# Side-chain changes in a minibinder against a RusA family nuclease

The surface covered by the binder runs from a stretch of exposed backbone and aliphatic side chains, across an arginine-bearing helix, to a patch of aspartates beside a tyrosine. It belongs to a RusA family crossover junction endodeoxyribonuclease, which the 72-residue minibinder meets with two helices. All structures and binding effects here are computed, and only experiment could confirm them.

Target sequence: MFQVHGLPTPQGSTRAFVVKGKPIITSTAKGLSAWRRLVADVAQDFAPEQPWEGPVGIDLHFGLPKPKSAPKTRRVWPDKRPDLDKLTRAVLDALTYVVFADDSQVVEIRATKDYGAPGVAVEVHRILDPAISSG

Starting binder: MTEWQLRREHRWARYDAAFVRRMLKDFEEALRDGPELSEEERAELRENIRKGRKLLREYEREWREYERRLAQ

In silico complex, binder last:
């Protein structure tokens, strides 16, 4: 289990209109690249010497900055962009060739997002076949 | 650079190129077929696209270089 501090950045965009307030292509692409690299750099300290083979499960808990307009004394949920599945995909891409060799190895995902300190808590665990692990 | 790091860099360059290409397609469609835009908005969109195309070429160049190194 490890923590990555920084603003979680989603992979890709869901159909965004490119009118007022439209994202700048270069900064958007570079921001995703930087986030993905940061996740991979932190993960490397906890990764196996060789990326795992076989089934894995992953737990992700994203913290997002609370908007200034949100109530200060009561809990609100981040039911706005960025989409949780896009945040999850960016992390999976960062962990490929670091913790596991192919994201098809991921057979279980539990992911949440909540307001809090910006970042992601990551746990990856192997799903052991009893016949293999009985040794 | 280890082989795992080279594979990672190659994959990321490919994904980054694809992402930029998708955004370029969306923005080019907005310029061509989108809602009415002011001249200032059109100019900003054209400049955004121009910089995006430059970045795409950079990612595609990286991707091909990593691909050559992996083939060795």
């Amino acid at each position: 289990m490890f923590q990555v501090h920084g603003l979680p950045t989603p992979q890709g965009s869901t159909r965004a209109f490119v009118v007022k307030g439209k994202p700048i292509i270069t900064s958007t692409a570079k921001g995703l690249s930087a986030w993905r690299r940061l996740v991979a750099d932190v993960a490397q300290d906890f990764a196996p010497e060789q990326p795992w083979e076989g089934p894995v499960g992953i737990d992700l808990h994203f913290g997002l900055p609370k908007p200034k307009s949100a109530p200060k004394t009561r809990r609100v949920w981040p039911d706005k962009r960025p989409d949780l599945d896009k945040l999850t995909r960016a992390v999976l891409d960062a962990l490929t060739y670091v913790v596991f060799a192919d994201d098809s190895q991921v057979v279980e995902i539990r992911a949440t997002k909540d307001y809090g300190a910006p970042g992601v808590a990551v746990e990856v665990h192997r799903i052991l076949d009893p016949a293999i692990s009985s040794g | 650079m280890t082989e795992w790091q080279l594979r990672r860099e190659h994959r990321w360059a490919r994904y980054d190129a694809a992402f930029v290409r998708r955004m370029l397609k969306d923005f080019e469609e907005a310029l061509r077929d989108g809602p009415e835009l002011s001249e200032e908005e059109r100019a900003e969109l054209r400049e955004n696209i121009r910089k995006g195309r430059k970045l795409l070429r950079e990612y595609e160049r990286e991707w091909r270089e990593y691909e050559r190194r992996l083939a060795q």

Each mutant is made from, and compared with, the baseline, meaning the best design so far. Residues belong to the binder unless assigned to the target.

## 1. E9L, L24F, E41R and N48K

Versus the starting baseline, the mutant combining E9L, L24F, E41R and N48K is predicted to bind far worse. In the baseline's first helix, E9 forms a salt bridge with target R37 and L24 rests against target I25. In the second, E41 grazes target K22 and N48 hydrogen-bonds to the backbone of target P23 and I25. The mutant cannot be placed reliably, and no single change can be blamed.

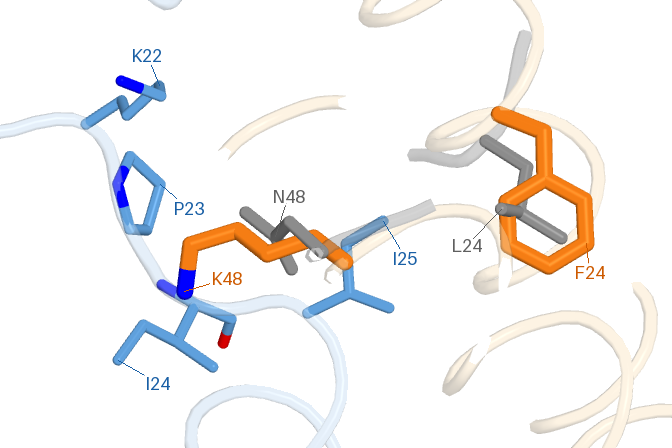
N48K and L24F overlaid on the baseline pose near target K22, P23, I24 and I25, with old side chains gray, new ones orange and target residues blue. Each close-up shows one of several predicted models, with close polar atoms joined by dashes; the discussion ignores those that don't recur across predictions.

## 2. N48L

Mutant N48L is predicted to be strongly affinity-lowering. Again no dependable pose emerges. Leucine is about the size of asparagine but lacks its amide, so the likely cause is the loss of hydrogen bonds to the backbone of target P23 and I25.

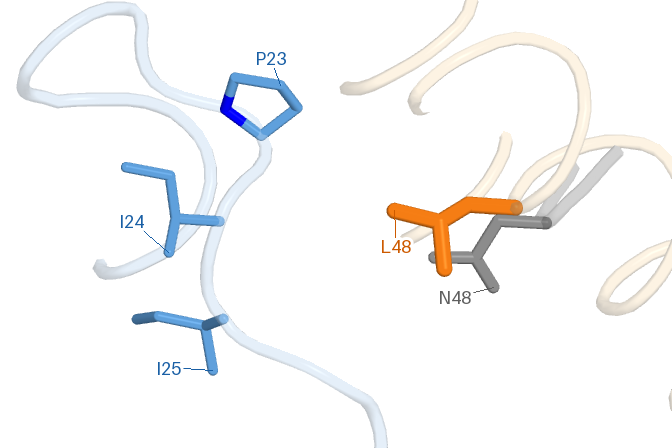
N48L beside target P23, I24 and I25.

## 3. F27Y

The modelled interface for F27Y is likely better than that of the baseline. F27, in the first helix, lies against target V18, P23 and I25. Tyrosine stays against target I25 and adds a hydrogen bond to the backbone of target P23, presumably through its hydroxyl. This appears to outweigh the loss of a hydrogen bond from R11 to the backbone of target D93. F27Y is carried forward.

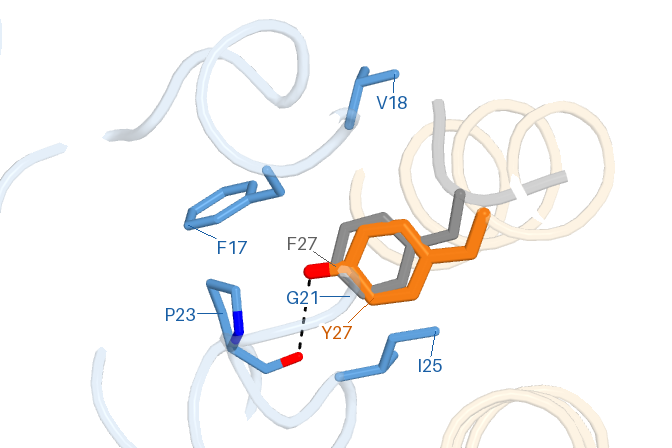
F27Y among target F17, V18, G21, P23 and I25.

## 4. K51E

Carrying K51E, the binder is expected to attach to the target more firmly. Lysine and glutamate at this second-helix position both merely brush target T26, so the contacts do not explain the gain. A negative charge may suit a region of the target rich in lysines. K51E joins the baseline.

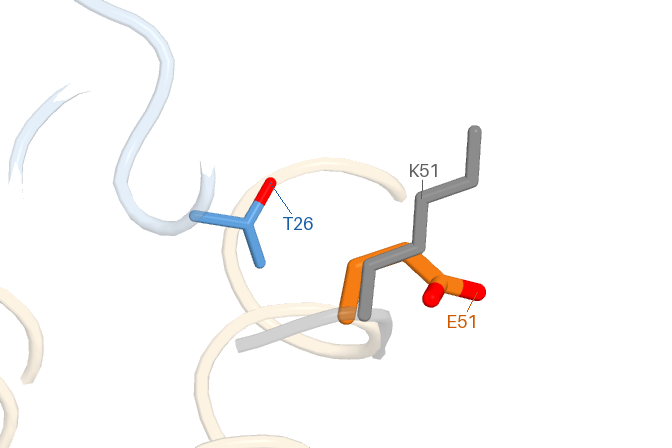
K51E near target T26.

## 5. R22E

Versus the baseline, R22E is predicted to bind about equally well. R22, in the first helix, only skims target S13, and glutamate finds no lasting partner, although M23 gains contact with target A29. Adding negative charge therefore does not seem to help everywhere. R22 is retained.

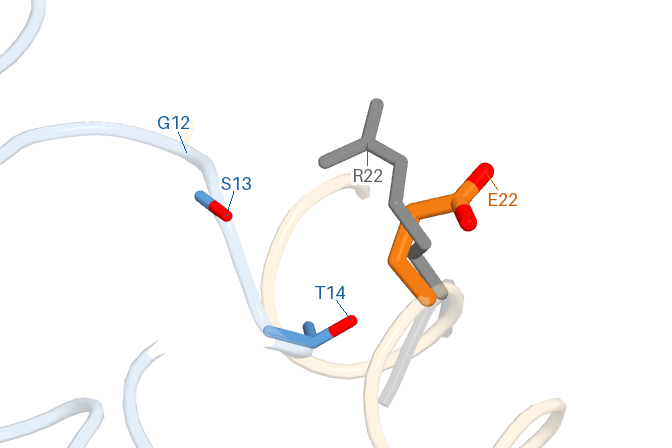
R22E near target G12, S13 and T14.

## 6. N48S

Mutant N48S is computed to be affinity-lowering. Serine keeps the hydrogen bonds to the backbone of target P23 and I25, but its packing shifts from target I24 to P23. M23 gains contact with target A29, while Y27 loses both its contact with target K22 and its hydrogen bond to target P23. The shorter side chain may seat this segment differently, suggesting that reach matters as well as polarity. N48 stays.

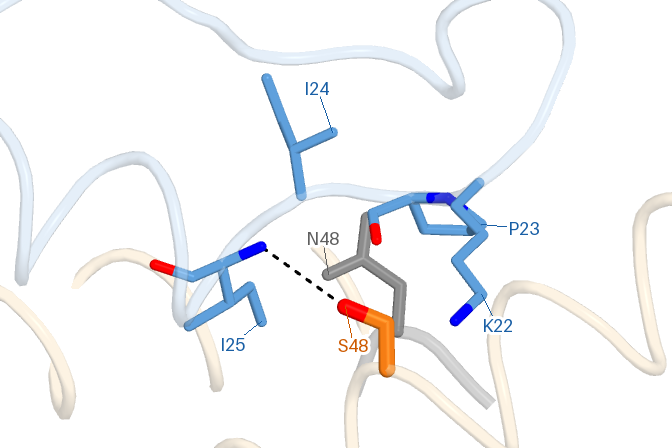
N48S beside target K22, P23, I24 and I25.

## 7. W12R

The modelled interface for W12R is likely worse than that of the baseline. W12, in the first helix, lies across target R36, R37 and A40 and hydrogen-bonds to the backbone of target D93. Arginine retains only target R37, bringing like charges together. R8 gains a salt bridge to target D41 but leaves target Y97. The indole probably fits because it offers a broad, uncharged face along with a hydrogen-bond donor, and W12 is kept.

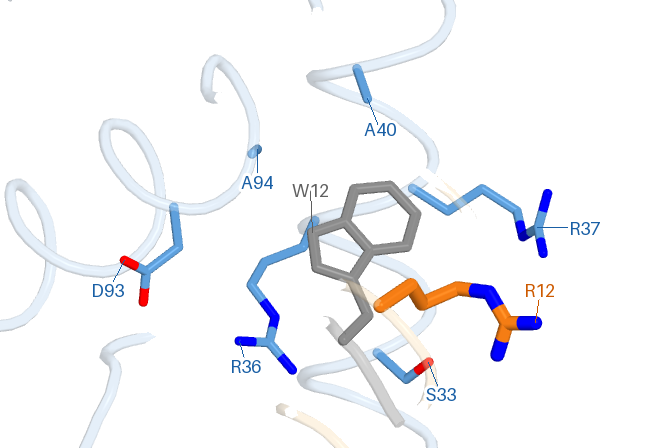
W12R among target R36, R37, A40 and D93.

## 8. E41V

Carrying E41V, the binder is expected to attach much less firmly. E41 makes only glancing contact with target K20, whereas valine settles against target V19. Farther away, F19 loses target L32 and L55 loses target K30. The new hydrophobic contact may pull the binder out of register, or the negative charge may be missed, but the contacts hardly account for so large an effect. The baseline stands.

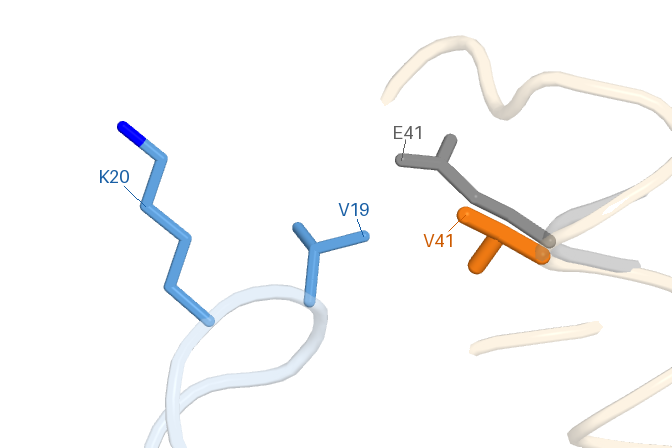
E41V near target V19 and K20.

## 9. E41W, G52F, L55S and Y59T

Versus the baseline, the mutant with E41W, G52F, L55S and Y59T is predicted to bind far worse. All four positions lie in the second helix. In the baseline, L55 packs against target T26 and K30, while the others touch the target lightly, G52 at target I25 and T26. No reliable pose is found for the mutant. Crowding by F52 and lost packing at S55 are plausible causes, but neither is isolated. The set is discarded.

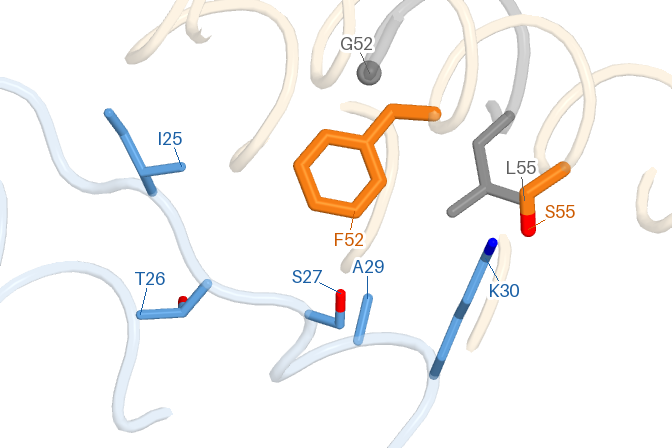
G52F and L55S beside target I25, T26, S27, A29 and K30.

## 10. W4Y, R7K, Y15L and Y27H

The mutant combining W4Y, R7K, Y15L and Y27H is predicted to be affinity-enhancing. These first-helix changes largely preserve existing partners. Y4 still meets target P51 and Y97, though it gives up contact with target A101 and a hydrogen bond to target Q50. K7 stays against target Y97, and L15 against target D93.

H27 keeps the backbone hydrogen bond to target P23 and the contacts with target K22 and I25, while exchanging packing on target V18 for P23. A30 also gains contact with target K22. The smaller ring may let this end sit more snugly, but the gain belongs to the four changes together, and all enter the baseline.

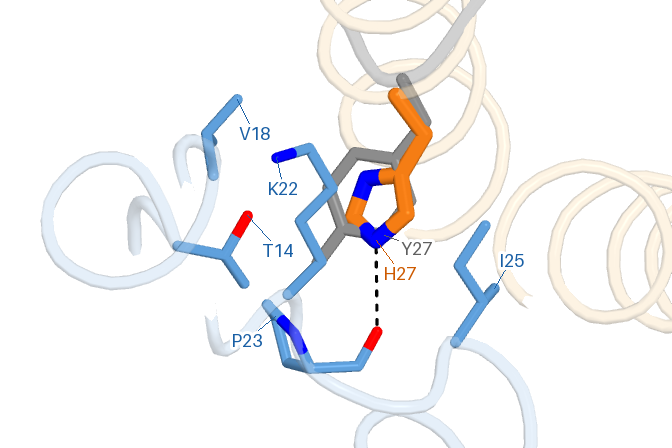
Y27H among target T14, V18, K22, P23 and I25.

## 11. E41D

The modelled interface for E41D is likely about equal to that of the baseline. Aspartate, like glutamate, just reaches target K20, and R8 picks up contact with target V98. Set beside E41V, this suggests that charge or polarity matters more here than length. E41 remains.

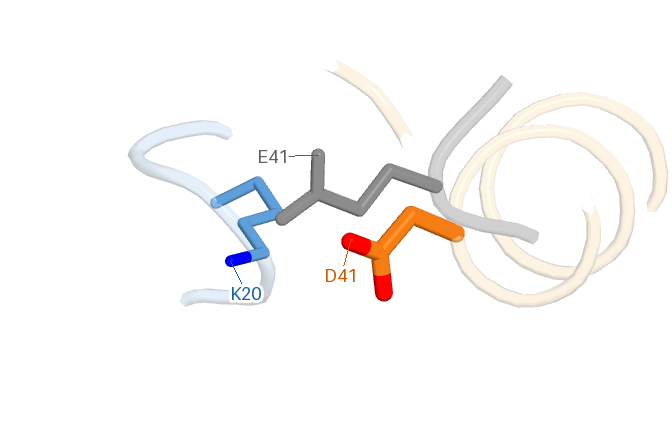
E41D near target K20.

## 12. W12I, L24S, N48I and G52T

Carrying W12I, L24S, N48I and G52T, the binder is expected to attach far less firmly. I12 touches only target R37, losing target R36 and A40 and the hydrogen bond to target D93. I48 lies against target K22 without either of asparagine's backbone hydrogen bonds. S24 lets go of target I25, and T52 has no stable contact. R8 moves from target R37 and Y97 to target A40 and D41, and F19 loses target T28. Weakening positions 12 and 48 together is a likely cause, given the single mutants there. None of the changes is kept.

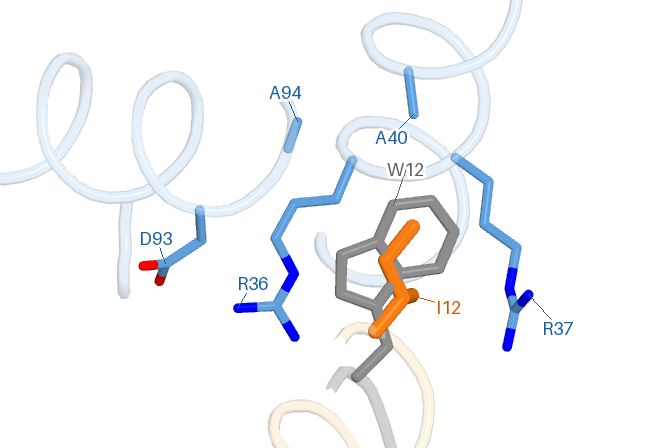
W12I among target R36, R37, A40, D93 and A94.

## 13. H27Y, A30D, P35W and N48I

Versus the baseline, the mutant with H27Y, A30D, P35W and N48I is predicted to bind far worse. Y27 preserves the hydrogen bond to target P23, D30 adds salt bridges to target R15 and K22, and W35, like proline, makes no lasting contact. I48 packs against target I24 and I25 but forms no backbone hydrogen bonds. That loss is the leading suspect, though it is not isolated here, and the new salt bridges do not rescue the combination. The baseline is unchanged.

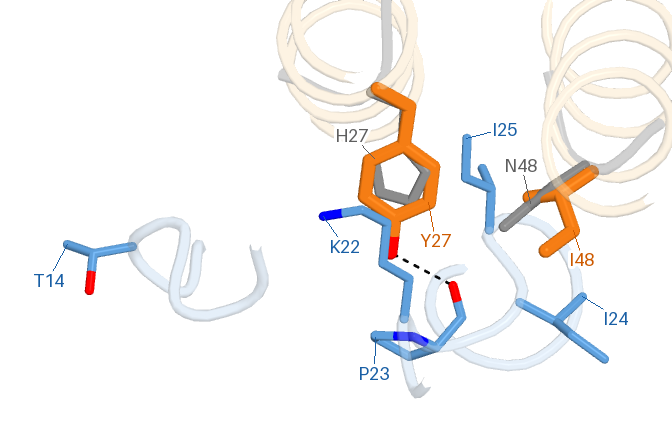
H27Y and N48I beside target T14, K22, P23, I24 and I25.

## 14. F19L

Mutant F19L is computed to be roughly affinity-preserving. F19, midway along the first helix, contacts target G12, T28, A29 and L32, of which leucine keeps G12 and A29. A smaller hydrophobic side chain apparently suffices, but it offers no clear advantage and F19 stays.

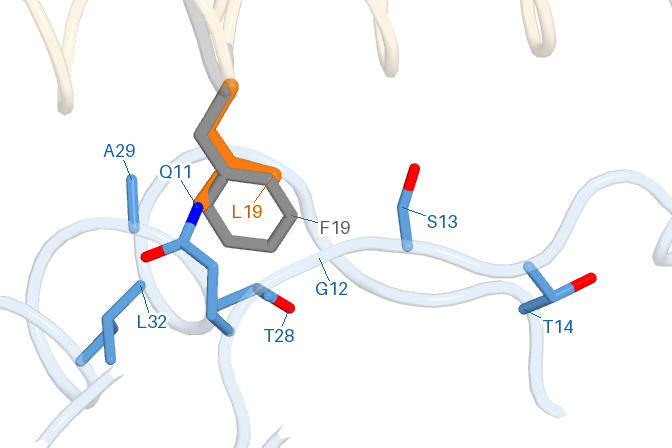
F19L among target G12, T28, A29 and L32.

## 15. P35R

The modelled interface for P35R is likely on a par with that of the baseline. Position 35 lies in the loop between the helices, where neither residue holds a contact with the target, which probably explains the indifference. P35 is retained.

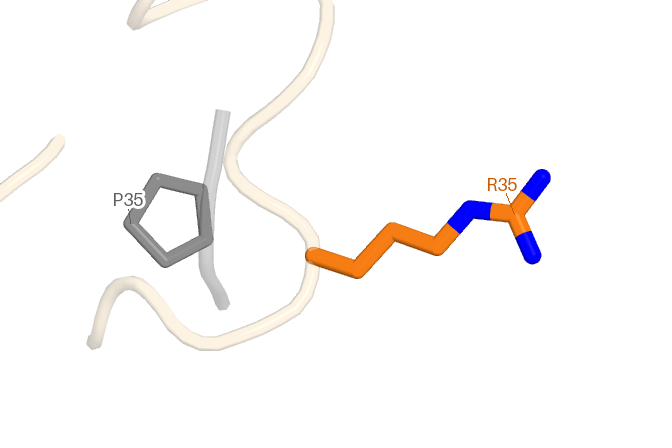
P35R with the baseline binder overlaid on the new pose and no target residue near enough to be drawn.

## 16. E9G, W12I, D16K and R22K

Carrying E9G, W12I, D16K and R22K, the binder is expected to attach much less firmly. In the baseline, E9 and D16 flank W12 and form salt bridges with target R37 and R36, respectively. D16 also hydrogen-bonds to target S33, while R22 only grazes target Q11. The mutant has no trustworthy pose. It plausibly suffers from losing both acids and the indole while presenting a lysine to the target's arginines, and glycine may also weaken the helix. These changes are not adopted.

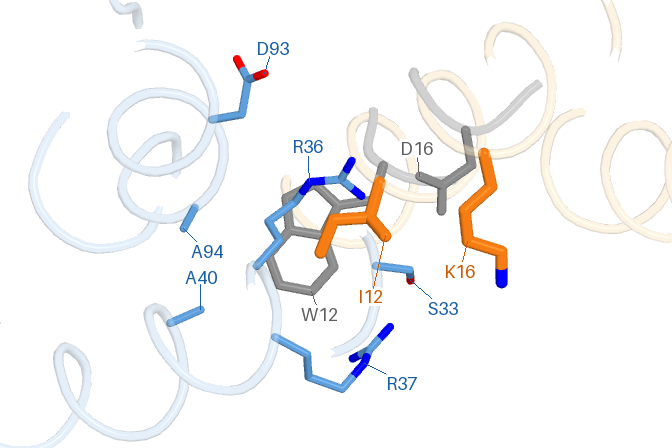
W12I and D16K overlaid on the baseline pose near target S33, R36, R37, A40 and D93.

## The final design and the target's preferences

The best design is mutant 10, which is predicted to bind far better than the starting binder. It differs from the start by W4Y, R7K, Y15L, F27H and K51E.

Final binder: MTEYQLKREHRWARLDAAFVRRMLKDHEEALRDGPELSEEERAELRENIREGRKLLREYEREWREYERRLAQ

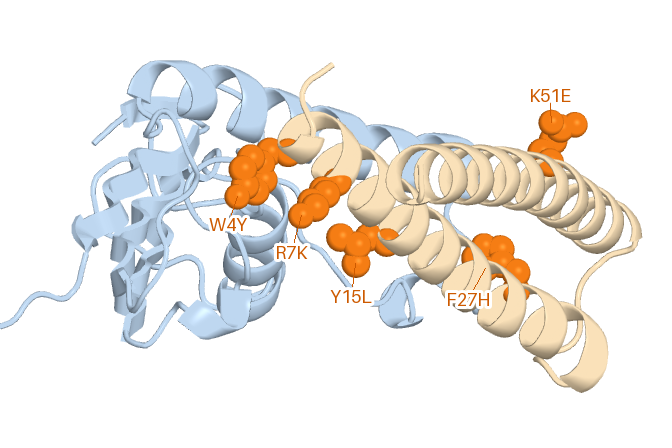
The whole final complex, with the target pale blue, the binder pale orange and side chains that differ from the start as orange spheres.

The predictions favor a binder that hydrogen-bonds to the exposed backbone of target P23 and I25. Asparagine is the best of the residues tried at position 48, and position 27 prefers a ring that can hydrogen-bond, as histidine and tyrosine can. Nearby, F19, V20, M23, L24 and L55 supply hydrophobic packing, with leucine also accepted at 19.

At the target's basic helix, the favored arrangement is tryptophan at 12 between acidic residues at 9 and 16, although those acids are never varied alone. Beyond it, R11 pairs with target D93 and D103, L15 lies against target D93, and Y4, K7 and R8 cover target Y97. Acidic side chains are preferred at 41 and 51 despite their light contacts, whereas 22 and 35 tolerate the single changes tried. The predictions argue against a hydrophobic or shorter side chain at 48, valine at 41, and giving up the indole at 12, including for a positive charge beside target R37.